Designing a minibinder for Coil containing protein

The site considered here on Coil containing protein poses a problem of mixed chemistry. Its helices display acidic side chains right beside aliphatic and aromatic ones, so a binder has to cover greasy surface without stripping water from charges that have no other partner.

The target sequence is: MTNYEIQQHIDALYRDLNNVEGMDEETARRVYNVDCKSEIIEVIQDEIDTCKAIMQPDLEDDDMDYDALCEVQGLSRYA

The starting design, a helical minibinder of 76 residues, is: SERMRIIAGIFLKNFVENGQGMPDDILRIFRDAGRRTPAAADRRAYIRTIENILAAAPTVSDEARRLAAEAKRIFN

Co-folded model of the target and the binder:
């Protein structure tokens, strides 16, 4: 998966973060089936950080953590 | 875990509402989550989350409905 594709996921996660922050608590809990909205916000923020960590500089590559790739979701980088 | 469910749900919602991502990649994420989620209550939580995402979307394409149906089967 390319850095461009990972950046698209990051951009979508920022949109979701924005949307969740604007949701009322009850709606956020219902959509994501969670106990509180802050759990969703923390998960989204952590996933953004994970995606940024797997975007490698041009000279470095593919010491990529498979679990981190699965968490970014939609990455098809396994055998 | 709840983290995996939230992440999987976010990517499904992005596909359903914005056309983001690849269906096969999203299904792979849910399949991996299903392998890691043995408890029946947790599996029902996945199904509920998938259903709630579709219900909250203003429109749902036929492709998104098929993706969601296949994802729910993972947790049955």
């Amino acid at each position: 998966m390319t850095n461009y594709e990972i950046q698209q996921h990051i951009d979508a996660l920022y949109r979701d973060l924005n949307n969740v922050e604007g949701m009322d608590e009850e709606t956020a809990r219902r959509v994501y089936n969670v106990d509180c909205k802050s759990e969703i916000i923390e998960v989204i923020q952590d996933e953004i950080d994970t995606c940024k960590a797997i975007m490698q500089p041009d000279l470095e590559d593919d010491d990529m953590d498979y679990d981190a790739l699965c968490e970014v979701q939609g990455l098809s980088r396994y055998a | 875990s709840e983290r995996m469910r939230i992440i999987a749900g976010i990517f499904l919602k992005n596909f359903v509402e914005n056309g983001q991502g690849m269906p096969d990649d999203i299904l792979r994420i849910f399949r991996d989550a299903g392998r890691r989620t043995p408890a029946a209550a947790d599996r029902r939580a996945y199904i509920r989350t998938i259903e709630n995402i579709l219900a909250a979307a203003p429109t749902v394409s036929d492709e998104a409905r098929r993706l969601a149906a296949e994802a729910k089967r993972i947790f049955n």

Every structure here is predicted, and every verdict on binding is computed from those models rather than measured. Each trial alters the reference, meaning the best design so far, and is compared with it. All changes are in the binder.

1. F11R replaces a phenylalanine in the binder's first helix that rests against target His9. The predicted effect is strongly positive, and the variant becomes the reference. Arg11 lies against target Asp16 and forms a salt bridge with it, so giving this acid a charged partner is a likely source of the gain. The whole binder also shifts, bringing its Ser1 and Met4 to target Glu71 and its Ile7 to target Leu13, while giving up contacts with target Asn33 and Val34.

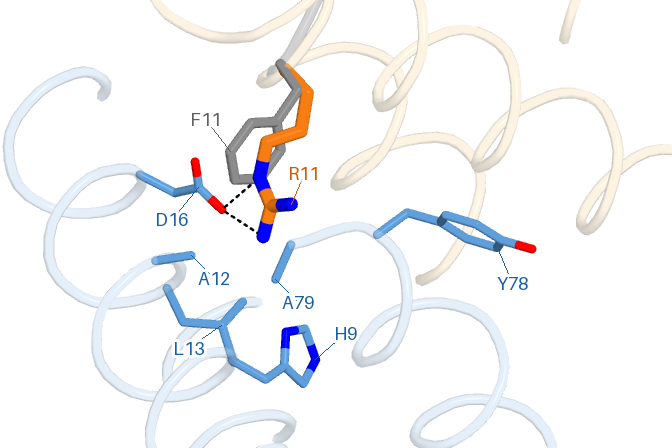
F11R near target His9 and Asp16, with the old binder laid onto the new pose, the old side chain in gray, the new one in orange and target residues in blue. Dashes in these pictures mark polar contacts in a single prediction; a bond that most other predictions lack is treated as absent in the text.

2. N52A shortens a third-helix asparagine that hydrogen bonds to the backbone of target Arg30 and touches Val31. The predicted effect is neutral, so the reference stays. Alanine keeps the Val31 contact, which suggests that the lost hydrogen bond adds little.

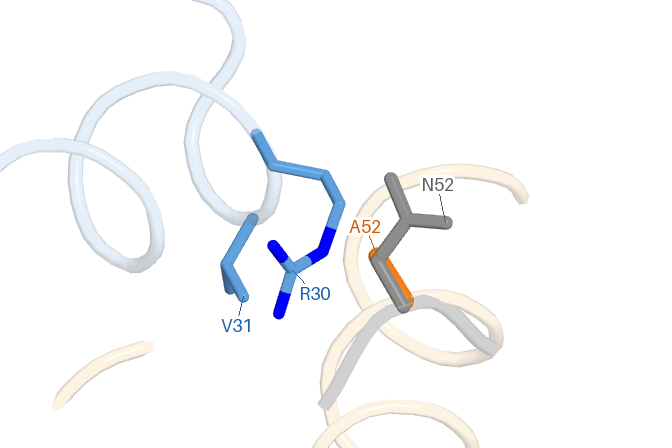
N52A beside target Arg30 and Val31.

3. R3Y and T49W come together. In the first helix, Arg3 touches target Val43 and forms salt bridges with Asp46, Glu47 and Glu71; in the third, Thr49 sits against target Tyr32. The predicted effect is strongly negative, and the pair is dropped. The binder can no longer be placed reliably, so there are no new contacts to read. Lost charge pairing, added bulk or both could be responsible.

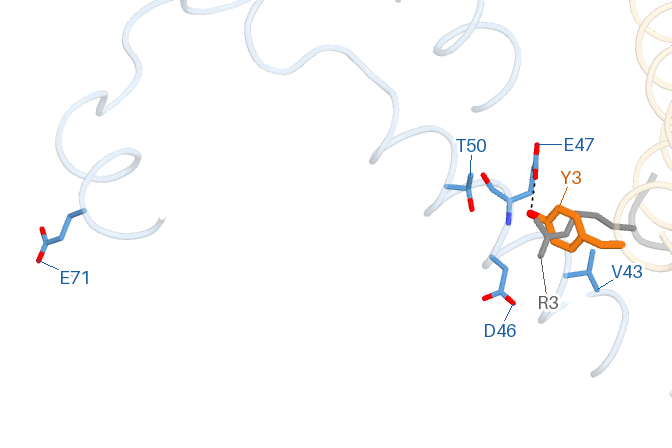
R3Y among target Val43, Asp46, Glu47 and Glu71.

4. R28K exchanges one positive side chain for another in the second helix, where Arg28 leans on target Tyr78. The predicted effect is negligible, and arginine stays. Lysine meets the same ring, and its long, flexible chain seems to serve equally well.

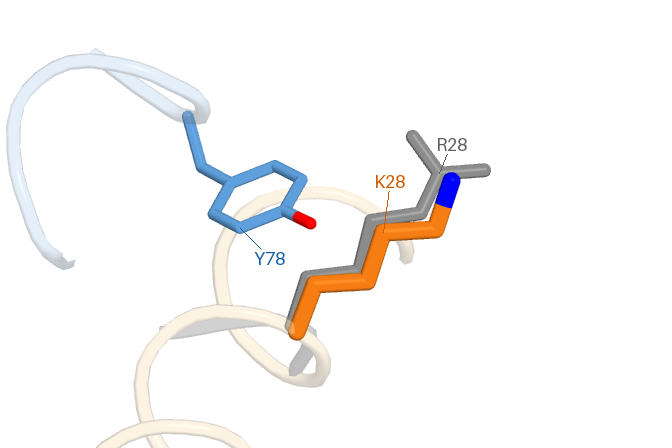
R28K next to target Tyr78.

5. G9I and A56W enlarge two small residues. The backbone of Gly9, in the first helix, hydrogen bonds to target Tyr32, while Ala56, in the third, grazes target Arg30 and Val31. The pair has a strongly negative predicted effect and is discarded. No dependable binding arrangement emerges. Crowding near this target helix is plausible, though neither change is tested alone.

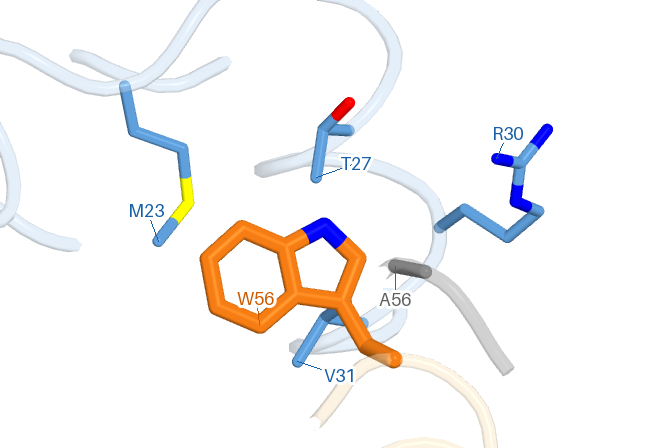
A56W near target Met23, Thr27, Arg30 and Val31.

6. I10A trims a first-helix isoleucine that nestles among target Asp16, Val20, Tyr32 and Ile44. The predicted effect is positive, and Ala10 joins Arg11 in the reference. The side-chain contacts go, leaving a backbone hydrogen bond to Tyr32. Farther along, binder Lys13 and Glu17 gain hydrogen bonds to target Asn19, and binder Asn14 to the backbone of target Arg15, while binder Ser1, Arg3 and Ile7 lose some contact. A smaller residue may let the helix settle differently, or may relieve Asp16 of a greasy neighbor.

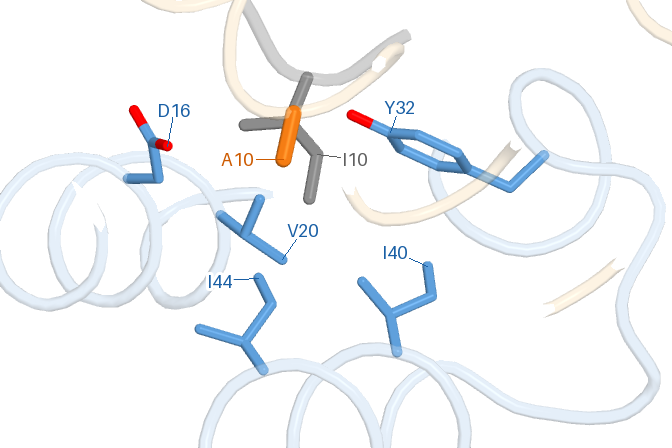
I10A among target Asp16, Val20, Tyr32, Ile40 and Ile44.

7. I7L and K13H both fall in the first helix. Ile7 touches target Val43 and Glu47, while Lys13 hydrogen bonds to target Asn19 and lies against Met23. Together they have a positive predicted effect, and both are carried forward. Leu7 keeps the old contacts and also reaches target Ile44. His13 stays on Met23 but hydrogen bonds to target Tyr32, and binder Asn18 now bonds to Asn19. Binder Ala10 and Thr49 loosen their ties to Tyr32, and binder Glu17 releases Asn19. Better nonpolar fit, the rearranged hydrogen bonds or both may explain the gain.

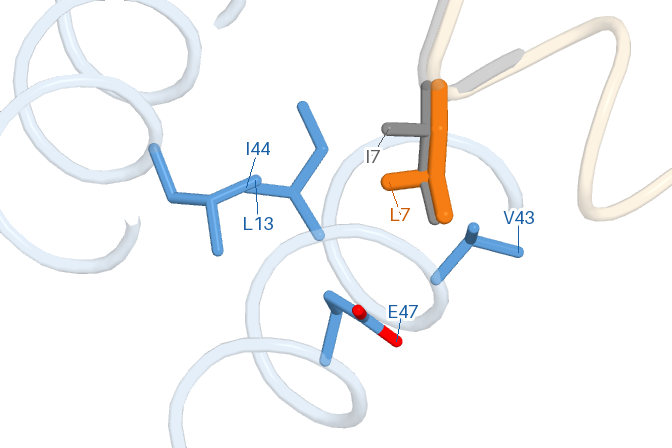
I7L with target Leu13, Val43, Ile44 and Glu47.

8. N18T alters the first-helix asparagine that hydrogen bonds to target Asn19. With a neutral predicted effect, it is not kept. Threonine only brushes Asn19, and binder Asn14 loses its hydrogen bonds to target Arg15 and Asp16. New close contacts from binder Ala10, Asn14 and Glu17 may offset those losses.

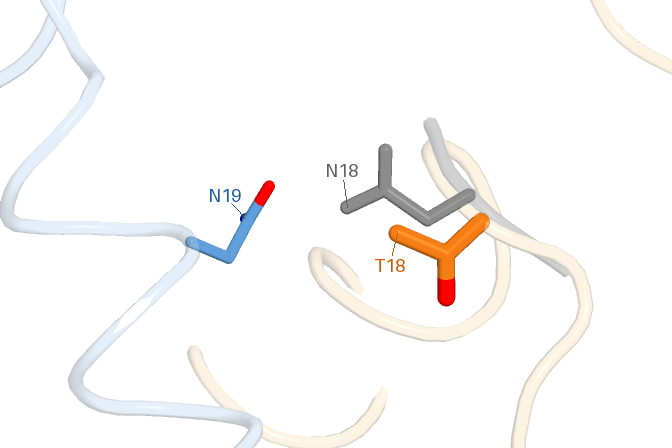
N18T beside target Asn19.

9. E2K reverses a charge at the start of the first helix, where Glu2 sits near the similarly charged target Glu39. The predicted effect is neutral, and Glu2 remains. Lysine does form a salt bridge with Glu39, but a pair at the end of the helix may be too well screened by water to matter.

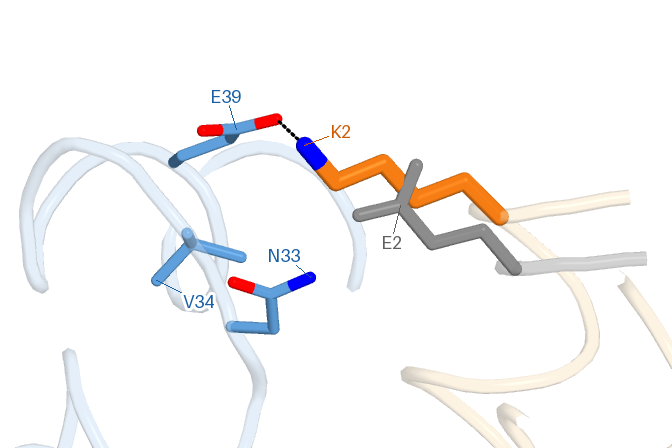
E2K near target Asn33, Val34 and Glu39.

10. R3E and R28S remove two arginines. Arg3 now pairs with target Asp46 and Glu47, and Arg28 just reaches target Ala79. The predicted effect is neither positive nor negative, leaving the reference in place. Glu3 rests on target Val43, Ser28 has no lasting contact, and binder His13 moves against target Tyr32. Unless the changes offset each other, the Arg3 salt bridges appear dispensable.

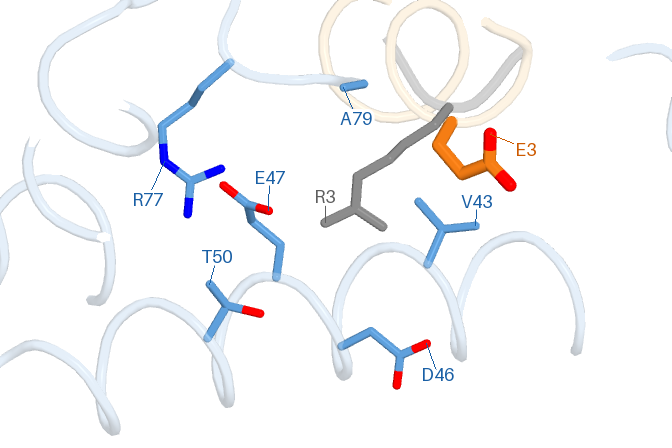
R3E among target Val43, Asp46, Glu47 and Thr50.

11. R36A cuts back a second-helix arginine that skims target Ser76, Arg77 and Ala79. Its predicted effect is negligible, and it is set aside. Alanine finds no consistent partner, and the old contacts were probably too faint to be missed.

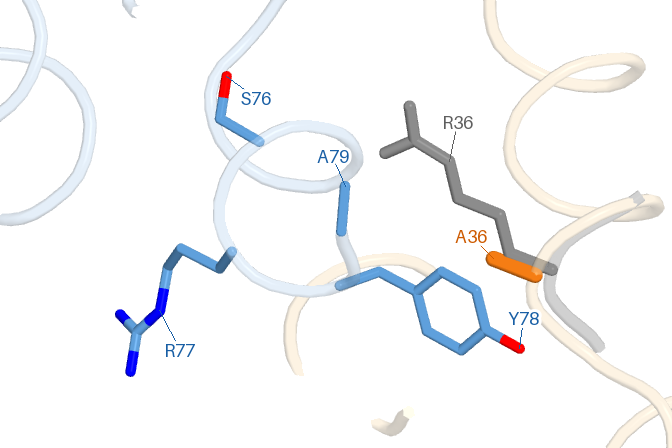
R36A near target Ser76, Arg77, Tyr78 and Ala79.

12. H13F replaces the histidine that touches target Met23 and hydrogen bonds to Tyr32. The predicted effect is neutral, so histidine stays. Phenylalanine fits against target Met23, Val31 and Tyr32, and the backbone of binder Ala10 regains its bond to Tyr32. These gains may make up for the hydrogen bond that a phenyl ring cannot form.

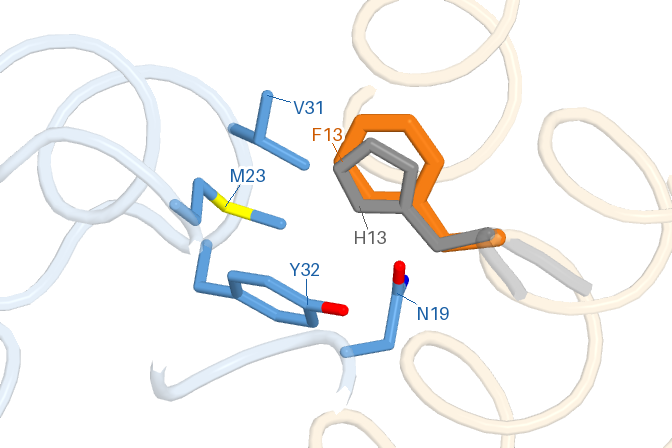
H13F among target Asn19, Met23, Val31 and Tyr32.

13. H13Q puts a flexible amide in place of the same histidine, beside target Met23 and Tyr32. Again the predicted effect is neutral and the reference holds. Glutamine touches both residues and hydrogen bonds to Tyr32, with which binder Ala10 and Thr49 also renew contact. Quite different side chains seem able to span this patch.

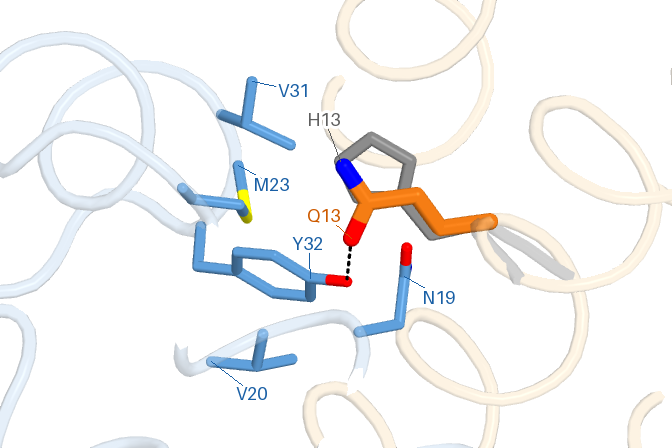
H13Q with target Asn19, Val20, Met23, Val31 and Tyr32.

14. I53M changes a third-helix isoleucine in glancing contact with target Val31. There is no appreciable predicted effect, and Ile53 is retained. Methionine settles onto Val31 and binder His13 onto target Tyr32, but extra contact here apparently adds little.

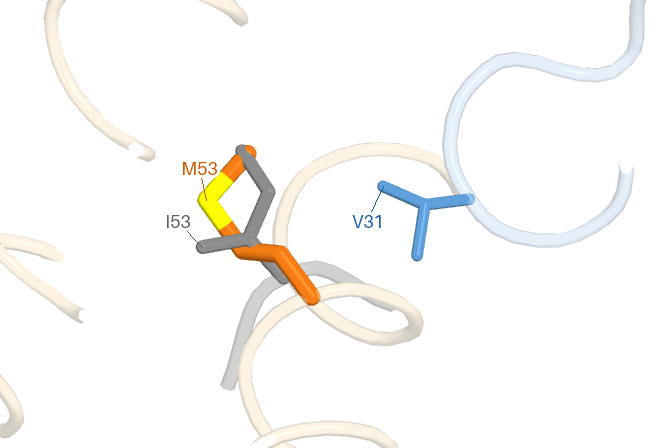
I53M beside target Val31.

15. R28Q and T49W alter two residues in light contact with the target, Arg28 with its Ala79 and Thr49 with its Val31 and Tyr32. The predicted effect is strongly negative, and neither is kept. Gln28 has no stable partner, and Trp49 presses on Tyr32. Binder His13 gains a hydrogen bond to target Asn19, but binder Asn52 loses its hold on target Arg30 and Val31. Tryptophan, perhaps wedging the third helix away, is the likelier cause: it also features in trial 3, whereas lysine and serine are tolerated at position 28. It is never tested alone, however.

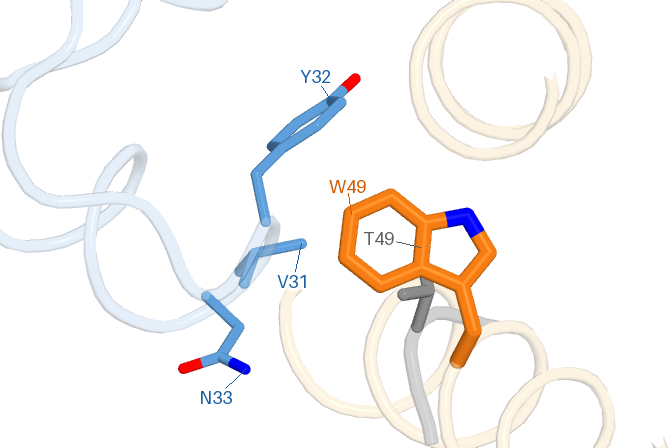
T49W near target Val31, Tyr32 and Asn33.

16. L27I and T49L change a second-helix leucine with no regular target contact and the threonine that grazes target Val31 and Tyr32. The predicted effect comes out neutral, and the reference is unchanged. Ile27 also stays clear of the target, while Leu49 lies against Val31 and Tyr32. Binder Asn52 gains a hydrogen bond to the Val31 backbone as binder Arg5 loses its bond to the Tyr32 backbone. Position 49 seems to have room for a medium-sized nonpolar side chain.

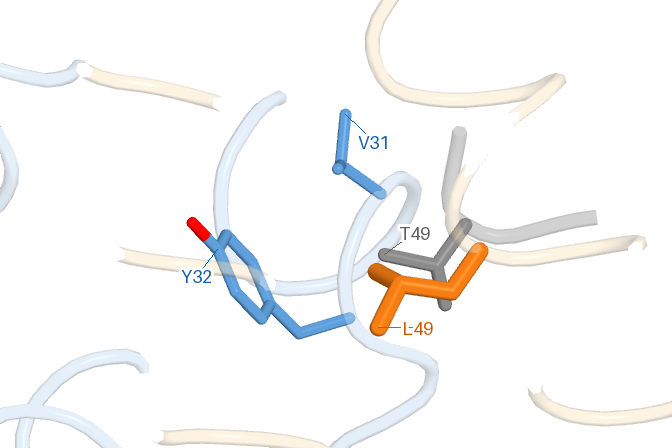
T49L beside target Val31 and Tyr32.

17. D32M replaces a second-helix aspartate that only just meets target Ala79. The predicted effect is neutral, and the change is not adopted. Methionine reaches target Gly74, which has no side chain and probably offers little surface to bury.

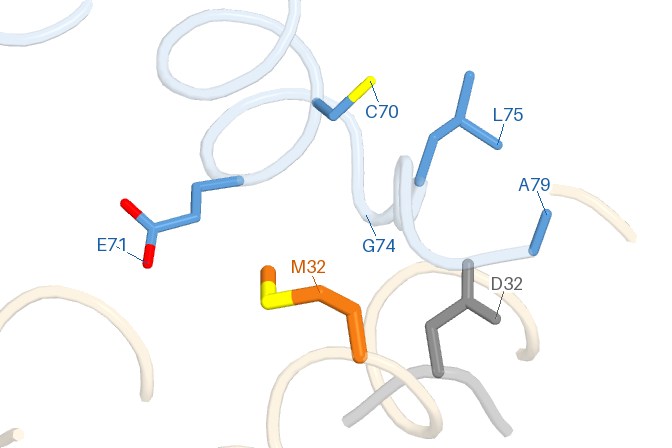
D32M near target Cys70, Glu71, Gly74, Leu75 and Ala79.

The best design overall is the reference from trial 7, carrying I7L, I10A, F11R and K13H. Its predicted binding is far better than that of the starting design, and its interface is modelled with confidence.

Its sequence is: SERMRILAGARLHNFVENGQGMPDDILRIFRDAGRRTPAAADRRAYIRTIENILAAAPTVSDEARRLAAEAKRIFN

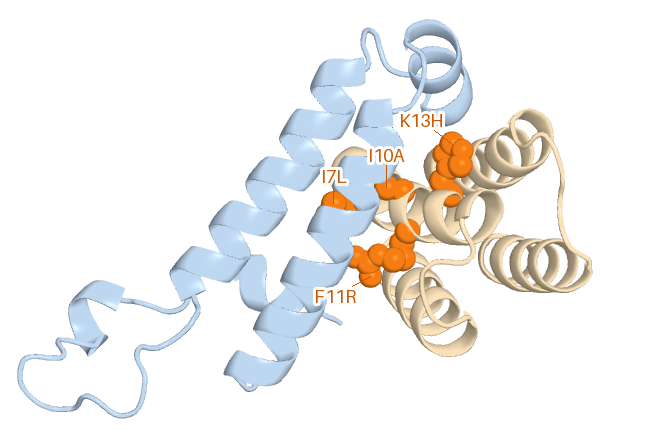
The final complex, with the target in pale blue, the binder in pale orange and the side chains that differ from the start as orange spheres.

The predictions favor a binder whose first helix answers both sides of the target's chemistry. For the polar side, they favor arginine at position 11 opposite target Asp16, the change with the largest modelled gain. Binder Asn14 and Asn18 add hydrogen bonds around target Arg15, Asp16 and Asn19, though these appear replaceable by other contacts. For the greasy side, aliphatic residues at binder positions 6 and 7 cover target Ile40, Val43 and Ile44. Position 10 does better with alanine than isoleucine, and position 13 accepts histidine, phenylalanine or glutamine, each reaching target Met23 and Tyr32.

Charge pairing at binder positions 2 and 3, and the second helix's contacts with the target's C-terminal end, seem to matter little. The main thing to avoid is great bulk facing target Arg30 to Tyr32. Leucine at position 49 and methionine at 53 are tolerated, but every sharp predicted loss includes a tryptophan at 49 or 56, always alongside another change. The cautious choice is to keep positions 9 and 56 small and position 49 no larger than leucine.